Side-chain swaps in a minibinder against ribosome-binding factor A

The target was ribosome-binding factor A from Pseudomonadota.

Target sequence: MKSMSARQSKVANEVQHIVALALVQGRIPSTLPLTRITVMECWISADLRVARAYLQVPAELNTPEFFADANAQLAKAMRKILANGLATKYTPDISFWPAETEISYPAPQKDIIK

Starting binder sequence: MIEKLERKLHKLLIDFYETGWEVKQNPTKKNLRKLKKVYREMERVARELERELEREGKSPEEVEEIIFDMLGFLPAGYLRKMEKLVKAYNQ

The two are predicted to dock like this:
Amino acid sequence: MKSMSARQSKVANEVQHIVALALVQGRIPSTLPLTRITVMECWISADLRVARAYLQVPAELNTPEFFADANAQLAKAMRKILANGLATKYTPDISFWPAETEISYPAPQKDIIK
Amino acid sequence: MIEKLERKLHKLLIDFYETGWEVKQNPTKKNLRKLKKVYREMERVARELERELEREGKSPEEVEEIIFDMLGFLPAGYLRKMEKLVKAYNQ
């Protein structure tokens, strides 16, 4: 979680509303149970080009694979929806993350990807 | 510089999951090669970002935390799962 300016916070709140509405309305075709997703908060970068939606899902769905599938199925379609709904100069690229940061991950390493 | 690398890494992460979905839907060796290519580019960009953060004077611990915040541990584990899926499918 990083501090956001007033402008960032305003845009992040608008992103949250657009994302939550799109998921509830089923505007994106998906194999995921979108109605079981709660958008807890959004973060946006200082340049307004990168956004994250932090999602809460039932415990049985709260897996790394669920979020991989969410990003695969939802990210680009949601960006298109944001492009139509936000008045910003640039549309942020959005990704989806678990809202519960207490999920255990291995400690980071210099070659984390390998 | 750093911001550009961060944006690039974020886009690559999305591409990685999309390509991983293609492997799940059609577990061919061709699709796995595409996924590995995206993964390697993610590695290259992450290492470049690490170097730039070090040039700014960040400690090794700070650099590791920033990279983890951007990627988590999911990409390496996900790649391994996709490799196993393709191997099993082509037995």

All structures and outcomes described here were predicted by computation, and none was measured experimentally.

1. The first step swapped E to R at position 3 and I to V at position 66 of the binder. E3, in helix 1, lay near the like-charged target D47, while I66, in helix 3, had no steady target contact. Predicted affinity fell sharply, and the starting design remained the running best. The variant could not be placed reliably on the target, so its contacts offered no explanation.

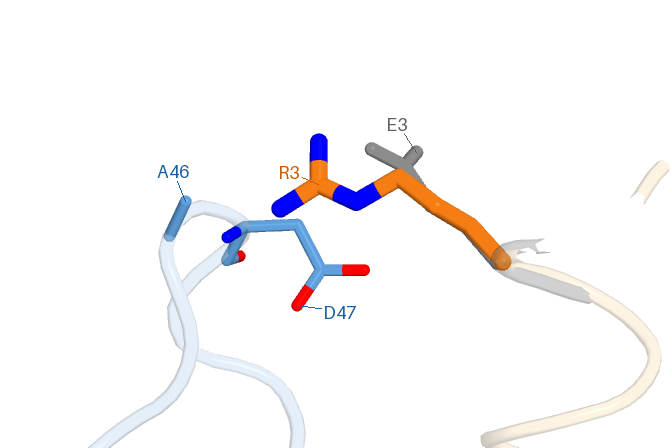
E to R at position 3, overlaid on the earlier pose near target A46 and D47, with the old side chain gray, the new one orange and target residues blue. Dashes in these pictures mark polar contacts in a single prediction; the text follows the consensus of the predictions, so the two can differ.

2. The swaps were L to R at position 13, R to M at position 47 and G to E at position 72. L13 rested against target W97, R47 lay near the like-charged target K114, and loop residue G72 made no lasting contact. The variant was a far poorer predicted binder. No dependable pose emerged; replacing the leucine beside tryptophan with a charged residue may have contributed.

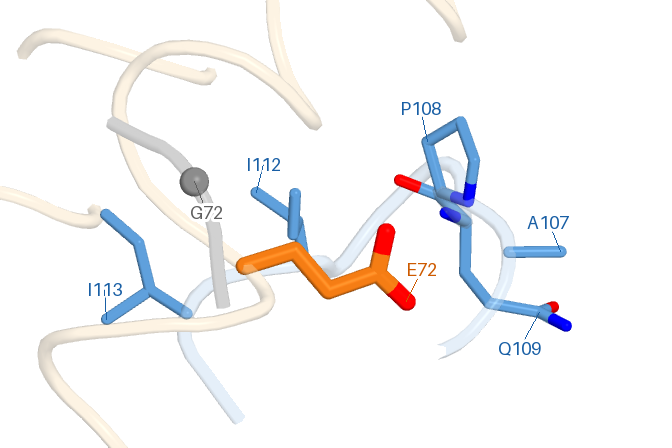
G to E at position 72, overlaid on the earlier pose near target P108, Q109 and I112.

3. This step combined L to E at position 13 with F to M at position 73. L13 contacted target W97, and loop residue F73 lay against target Y105 and P106. The pair was predicted to destabilize the complex greatly. The binding geometry was uncertain, but both swaps could have weakened nonpolar packing against target rings.

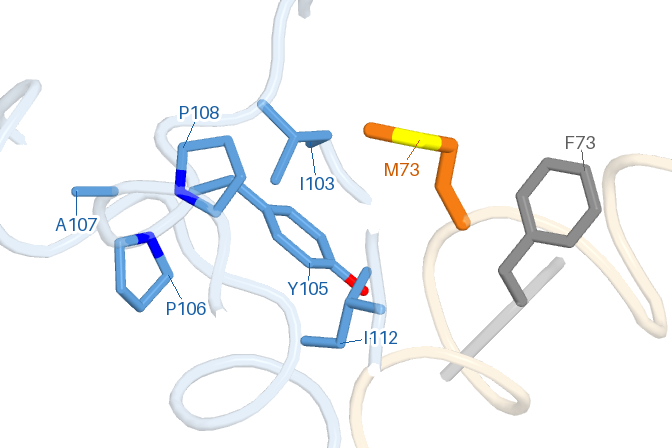
F to M at position 73, with target Y105, P106 and P108.

4. Helix 1 received R to W at position 7 and W to S at position 21. R7 formed a salt bridge with target D47 and leaned on target R49 despite their shared charge; W21 covered target D69, A72 and Q73. Predicted affinity was much lower. No reliable pose was found, plausibly because a charge pair and a broad aromatic surface were removed together.

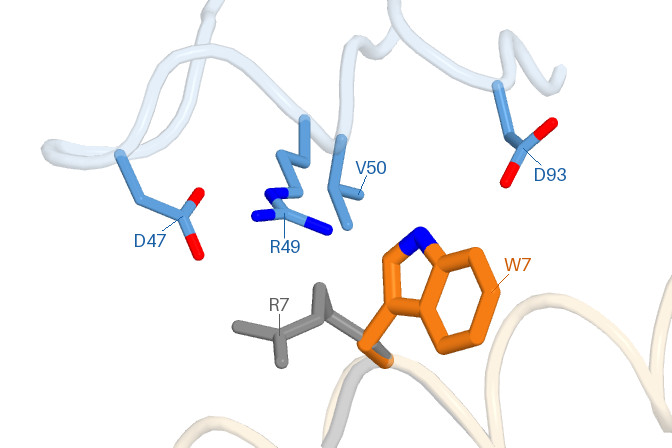
R to W at position 7, overlaid on the earlier pose near target D47, R49 and V50.

5. The swaps were E to Y at position 43 and E to I at position 64. E43, in helix 2, contacted target I113, while E64, in helix 3, grazed target K110. Predicted affinity dropped steeply. The variant had no trustworthy placement, and the modest original contacts did not explain so large a loss.

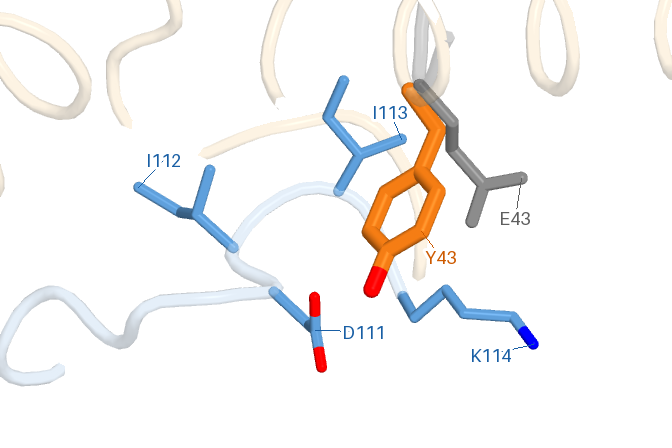
E to Y at position 43, overlaid on the earlier pose near target I112, I113 and K114.

6. This step made L to F at position 13, K to E at position 24 and Y to H at position 39. L13 touched target W97, and K24 formed salt bridges with target E65 and D69. Y39 lay against target I113 and hydrogen-bonded to the target backbone at I113 and K114. The result was a much poorer predicted binder. Its pose was unresolved; charge reversal beside acidic target residues was a plausible cause, though not an isolated one.

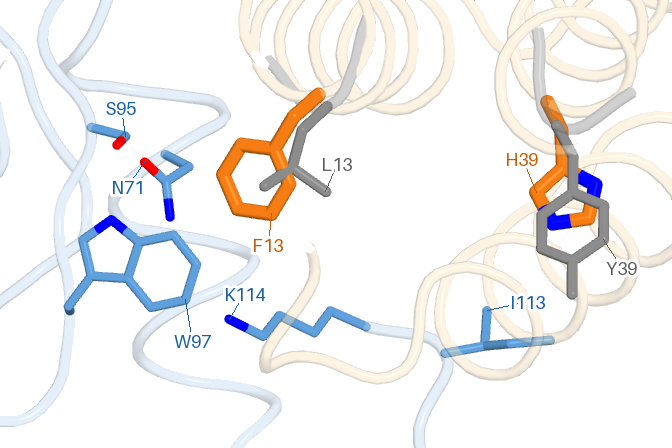
L to F at position 13 and Y to H at position 39, with target W97, I113 and K114.

7. The swaps were E to G at position 18 and L to I at position 74. E18 contacted target A72 and formed a salt bridge with target K76; loop residue L74 had no steady partner. Predicted affinity rose, and the variant became the running best. G18 only brushed target A72, I74 lightly touched target P106 and I112, and binder K11 gained a salt bridge with target D93. Helix 1 may have settled differently, but neither swap could be credited alone.

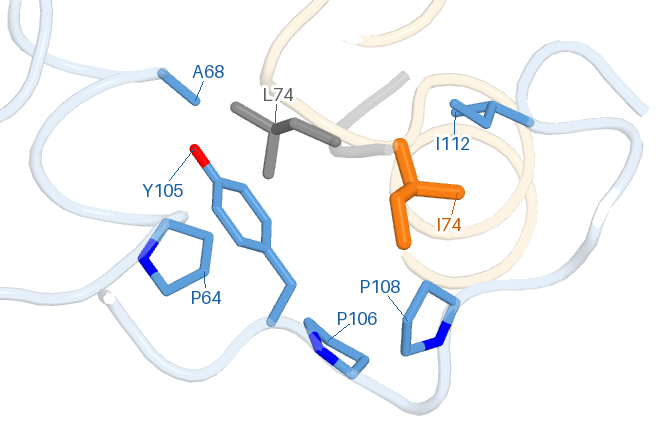
L to I at position 74, with target Y105, P106 and I112.

8. This step introduced Y to F at position 17, Y to V at position 39 and K to M at position 81. Y17 rested on target A68, N71 and A72, Y39 touched target I113, and K81, in helix 4, paired with target E65. Together the swaps were predicted to destabilize the complex strongly and were discarded. F17 kept the same partners, V39 met target I112, and M81 touched target E65 without a salt bridge. Binder E43 gained contact with target I112 as binder F68 lost it, and binder R80 paired with target D111. The lost charge at position 81 or lost bulk at position 39 seemed likelier causes than F17.

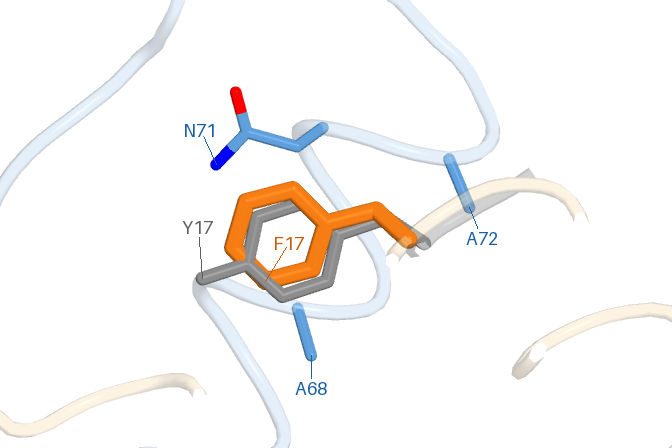
Y to F at position 17, with target A68, N71 and A72.

9. Helix 1 received R to N at position 7 and G to M at position 18. R7 paired with target D47 and lay along target R49 and V50, while G18 grazed target A72. Predicted affinity fell far below that of the running best. No pose was dependable. Asparagine could not preserve the salt bridge, and methionine may have crowded the target helix.

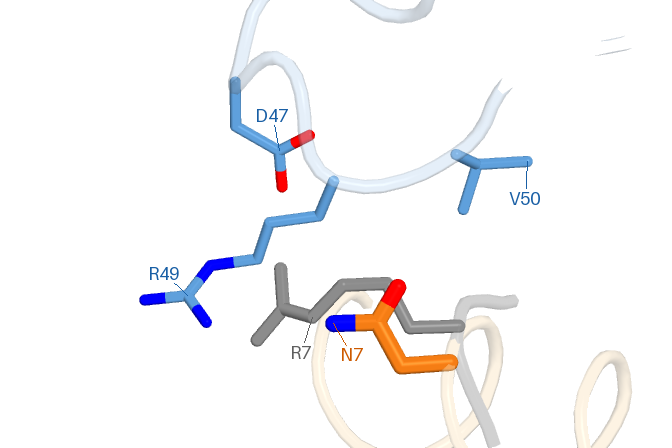
R to N at position 7, with target D47, R49 and V50.

10. The swaps were I to A at position 14, F to K at position 68 and D to E at position 69. I14 contacted target A75 and K76, F68 touched target I112, and binder D69 made a backbone hydrogen bond with target R52. This variant was a far poorer predicted binder. It lacked a reliable placement, perhaps because nonpolar packing was reduced at both positions 14 and 68.

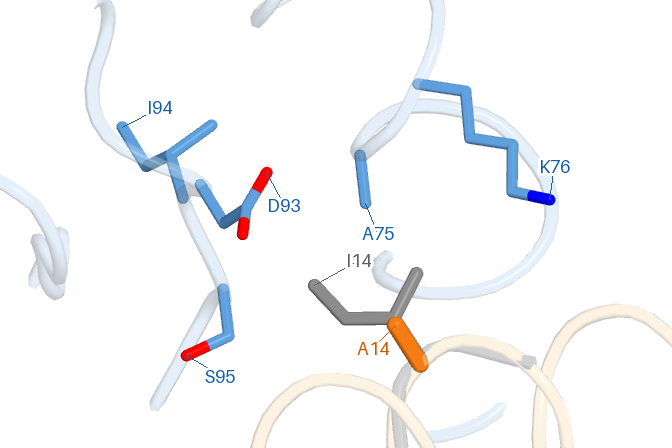
I to A at position 14, overlaid on the earlier pose near target A75 and K76.

11. This step paired I to R at position 14 with K to R at position 24. I14 sat against target A75 and K76, and K24 formed a salt bridge with target D69. Predicted affinity was much lower. The geometry was uncertain, but since position 24 kept its charge, the likelier difficulty was a long cation replacing isoleucine beside target K76.

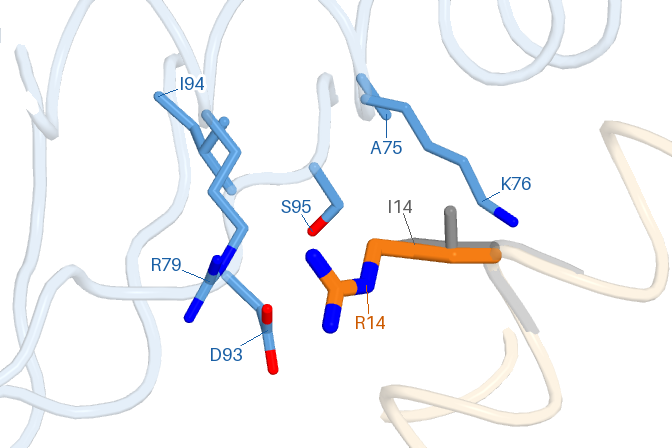
I to R at position 14, overlaid on the earlier pose near target A75, K76 and R79.

12. The swaps were G to Q at position 18, M to G at position 70 and K to H at position 81. G18 brushed target A72, M70 grazed target R52 and W97, and K81 paired with target E65. A large fall in predicted affinity followed. No convincing pose remained. Glycine may have loosened helix 3, and the mostly neutral histidine would probably have weakened the charge pair.

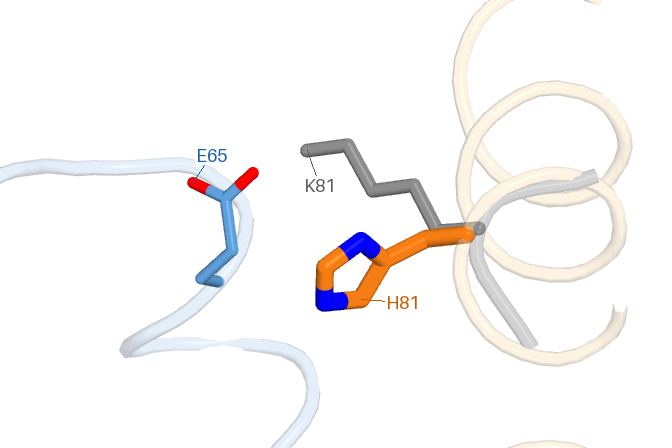
K to H at position 81, overlaid on the earlier pose near target E65.

13. Helix 1 received R to N at position 7 and Y to N at position 17. R7 engaged target D47, R49 and V50, and Y17 covered target A68, N71 and A72. The swaps were predicted to destabilize the complex severely. The binder could not be positioned with confidence; short, neutral asparagine presumably replaced neither the charge of arginine nor the flat surface of tyrosine.

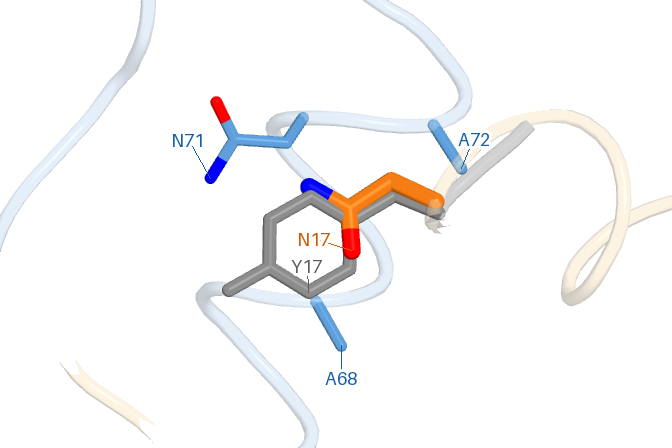
Y to N at position 17, overlaid on the earlier pose near target A68, N71 and A72.

14. This step made R to V at position 7, K to I at position 11 and F to I at position 68. R7 and K11 formed salt bridges with target D47 and D93, respectively, and F68 touched target I112. Predicted affinity fell sharply. No reliable pose emerged, possibly because both target aspartates lost their positive partners.

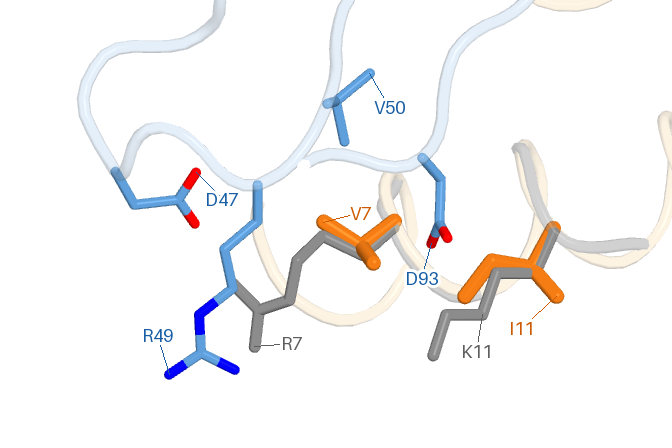
R to V at position 7 and K to I at position 11, overlaid on the earlier pose near target D47 and D93.

15. The swaps were E to R at position 3 and R to H at position 47. E3 sat near the like-charged target D47, and binder R47 grazed target I113. The variant was a better predicted binder and became the running best. R3 lay against target D47, while H47 brushed target K114. Relief of charge repulsion was a plausible reason. The same swap at position 3 had appeared in step 1, so that loss may have reflected V66 or the earlier background.

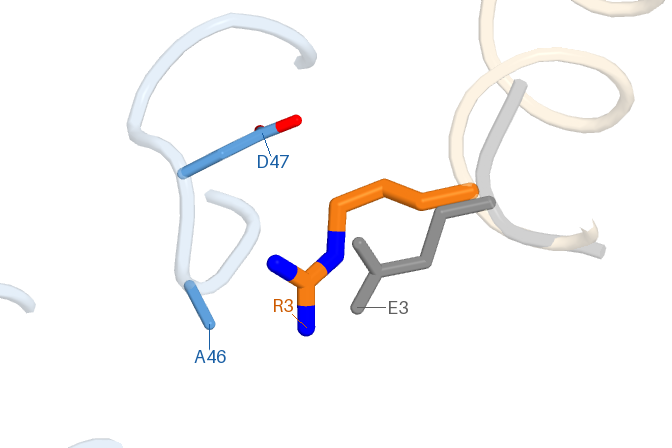
E to R at position 3, with target A46 and D47.

16. This step introduced D to T at position 15, M to R at position 42 and D to Y at position 69. D15 paired with target K76, M42 grazed target I113, and binder D69 held target R52 through a salt bridge and a backbone hydrogen bond. Predicted affinity was far lower, and the swaps were dropped. The pose was uncertain; removing acidic partners from basic target residues may have been costly.

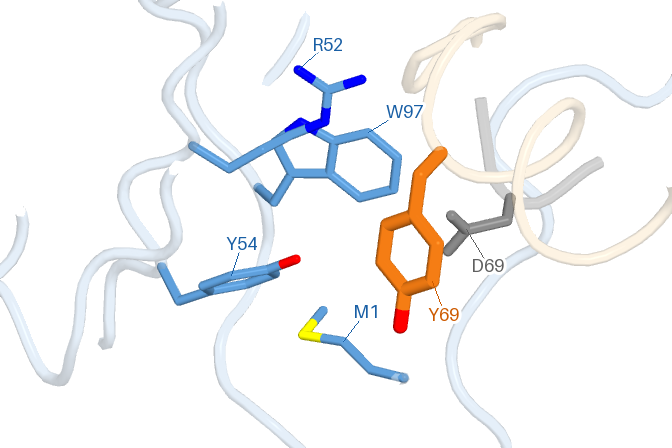
D to Y at position 69, with target R52, Y54 and W97.

17. Helix 3 received E to A at position 64 and I to L at position 67. E64 lightly touched target Q109, and I67 had no steady target contact. The variant was a poorer predicted binder and was not kept. Neither new residue engaged the target, but binder F68 lost its contact with target I112, suggesting an indirect shift in helix packing.

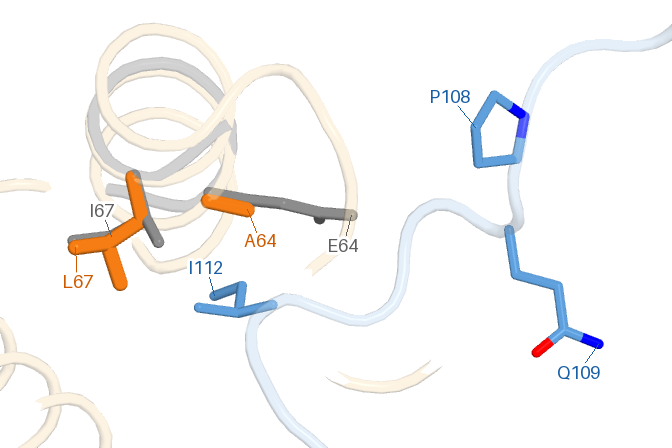
E to A at position 64 and I to L at position 67, with target P108, Q109 and I112.

18. The swaps were Y to F at position 17, G to A at position 20 and E to A at position 64. Y17 covered target A68, N71 and A72, G20 had no lasting contact, and E64 grazed target Q109. The combination was predicted to stabilize the complex and became the running best. F17 kept those partners, and neither alanine steadily touched the target. Binder F73 gained contact with target W97, and binder P75 with target P64 and E65. A20 may have stiffened helix 1, although no variant isolated it. F17 and A64 had also appeared in steps 8 and 17, respectively, which pointed to their companion swaps as the likelier liabilities there.

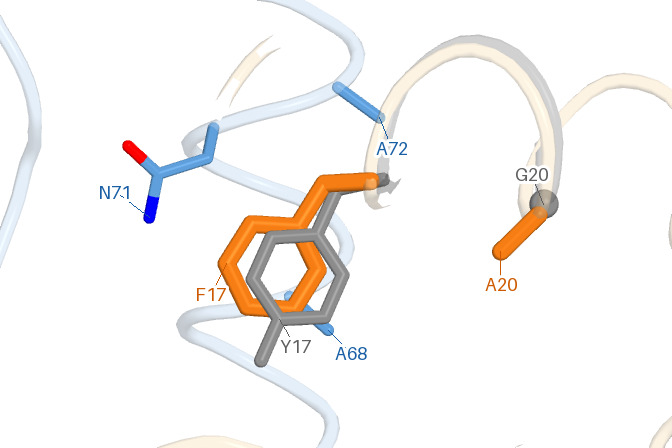
Y to F at position 17 and G to A at position 20, with target A68, N71 and A72.

19. This step made H to D at position 10, W to F at position 21 and F to Q at position 73. H10 lay against target V50, D93, I94 and S95, hydrogen-bonding to the serine. W21 covered target D69, A72 and Q73, and F73 met target F67 and W97. Predicted affinity fell steeply. No dependable pose was obtained; repulsion from target D93 and reduced aromatic packing could both have contributed.

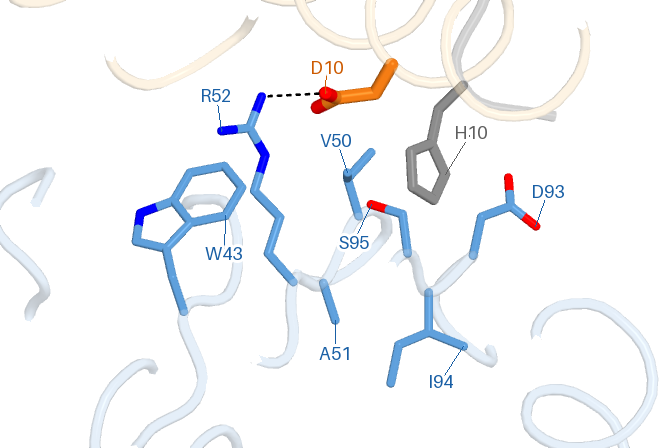
H to D at position 10, with target V50, D93, I94 and S95.

The design from step 18 was the best overall and a far better predicted binder than the start. It carried G18 and I74 from step 7, R3 and H47 from step 15, and F17, A20 and A64 from step 18, and its interface was modelled with confidence.

Final binder sequence: MIRKLERKLHKLLIDFFGTAWEVKQNPTKKNLRKLKKVYREMERVAHELERELEREGKSPEEVAEIIFDMLGFIPAGYLRKMEKLVKAYNQ

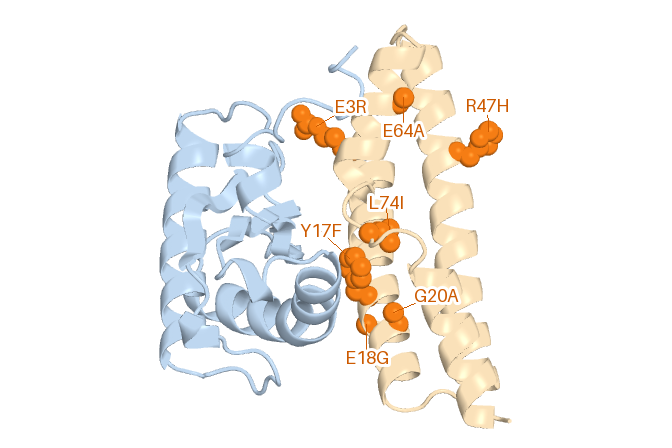
The whole final complex, with the target pale blue, the binder pale orange and side chains that differ from the start as orange spheres.

The predictions favored a binder whose helix 1 carried most of the interface. Against the target helix, they favored a branched nonpolar residue at position 14 for target A75, an aromatic ring at position 17 for target A68, N71 and A72, with no hydroxyl needed, and tryptophan at position 21 for target D69, A72 and Q73. Histidine at position 10 supplied packing on the target strands and a hydrogen bond to target S95. Binder F73 added an aromatic contact with target F67 and W97, while binder P75 and Y78 rested on target A68. Complementary charges surrounded this surface: positive residues at positions 7 and 24 for target D47 and D69, and an acidic residue at position 69 for target R52.

The predictions disfavored variants that removed those charge pairs, put charge at positions 13 or 14, placed an acid at position 10, or replaced interface aromatics with smaller polar residues. Because every step combined swaps, these preferences remained inferences. Predicted affinity rose when the central contacts were preserved and the changes were conservative or lay around their edges.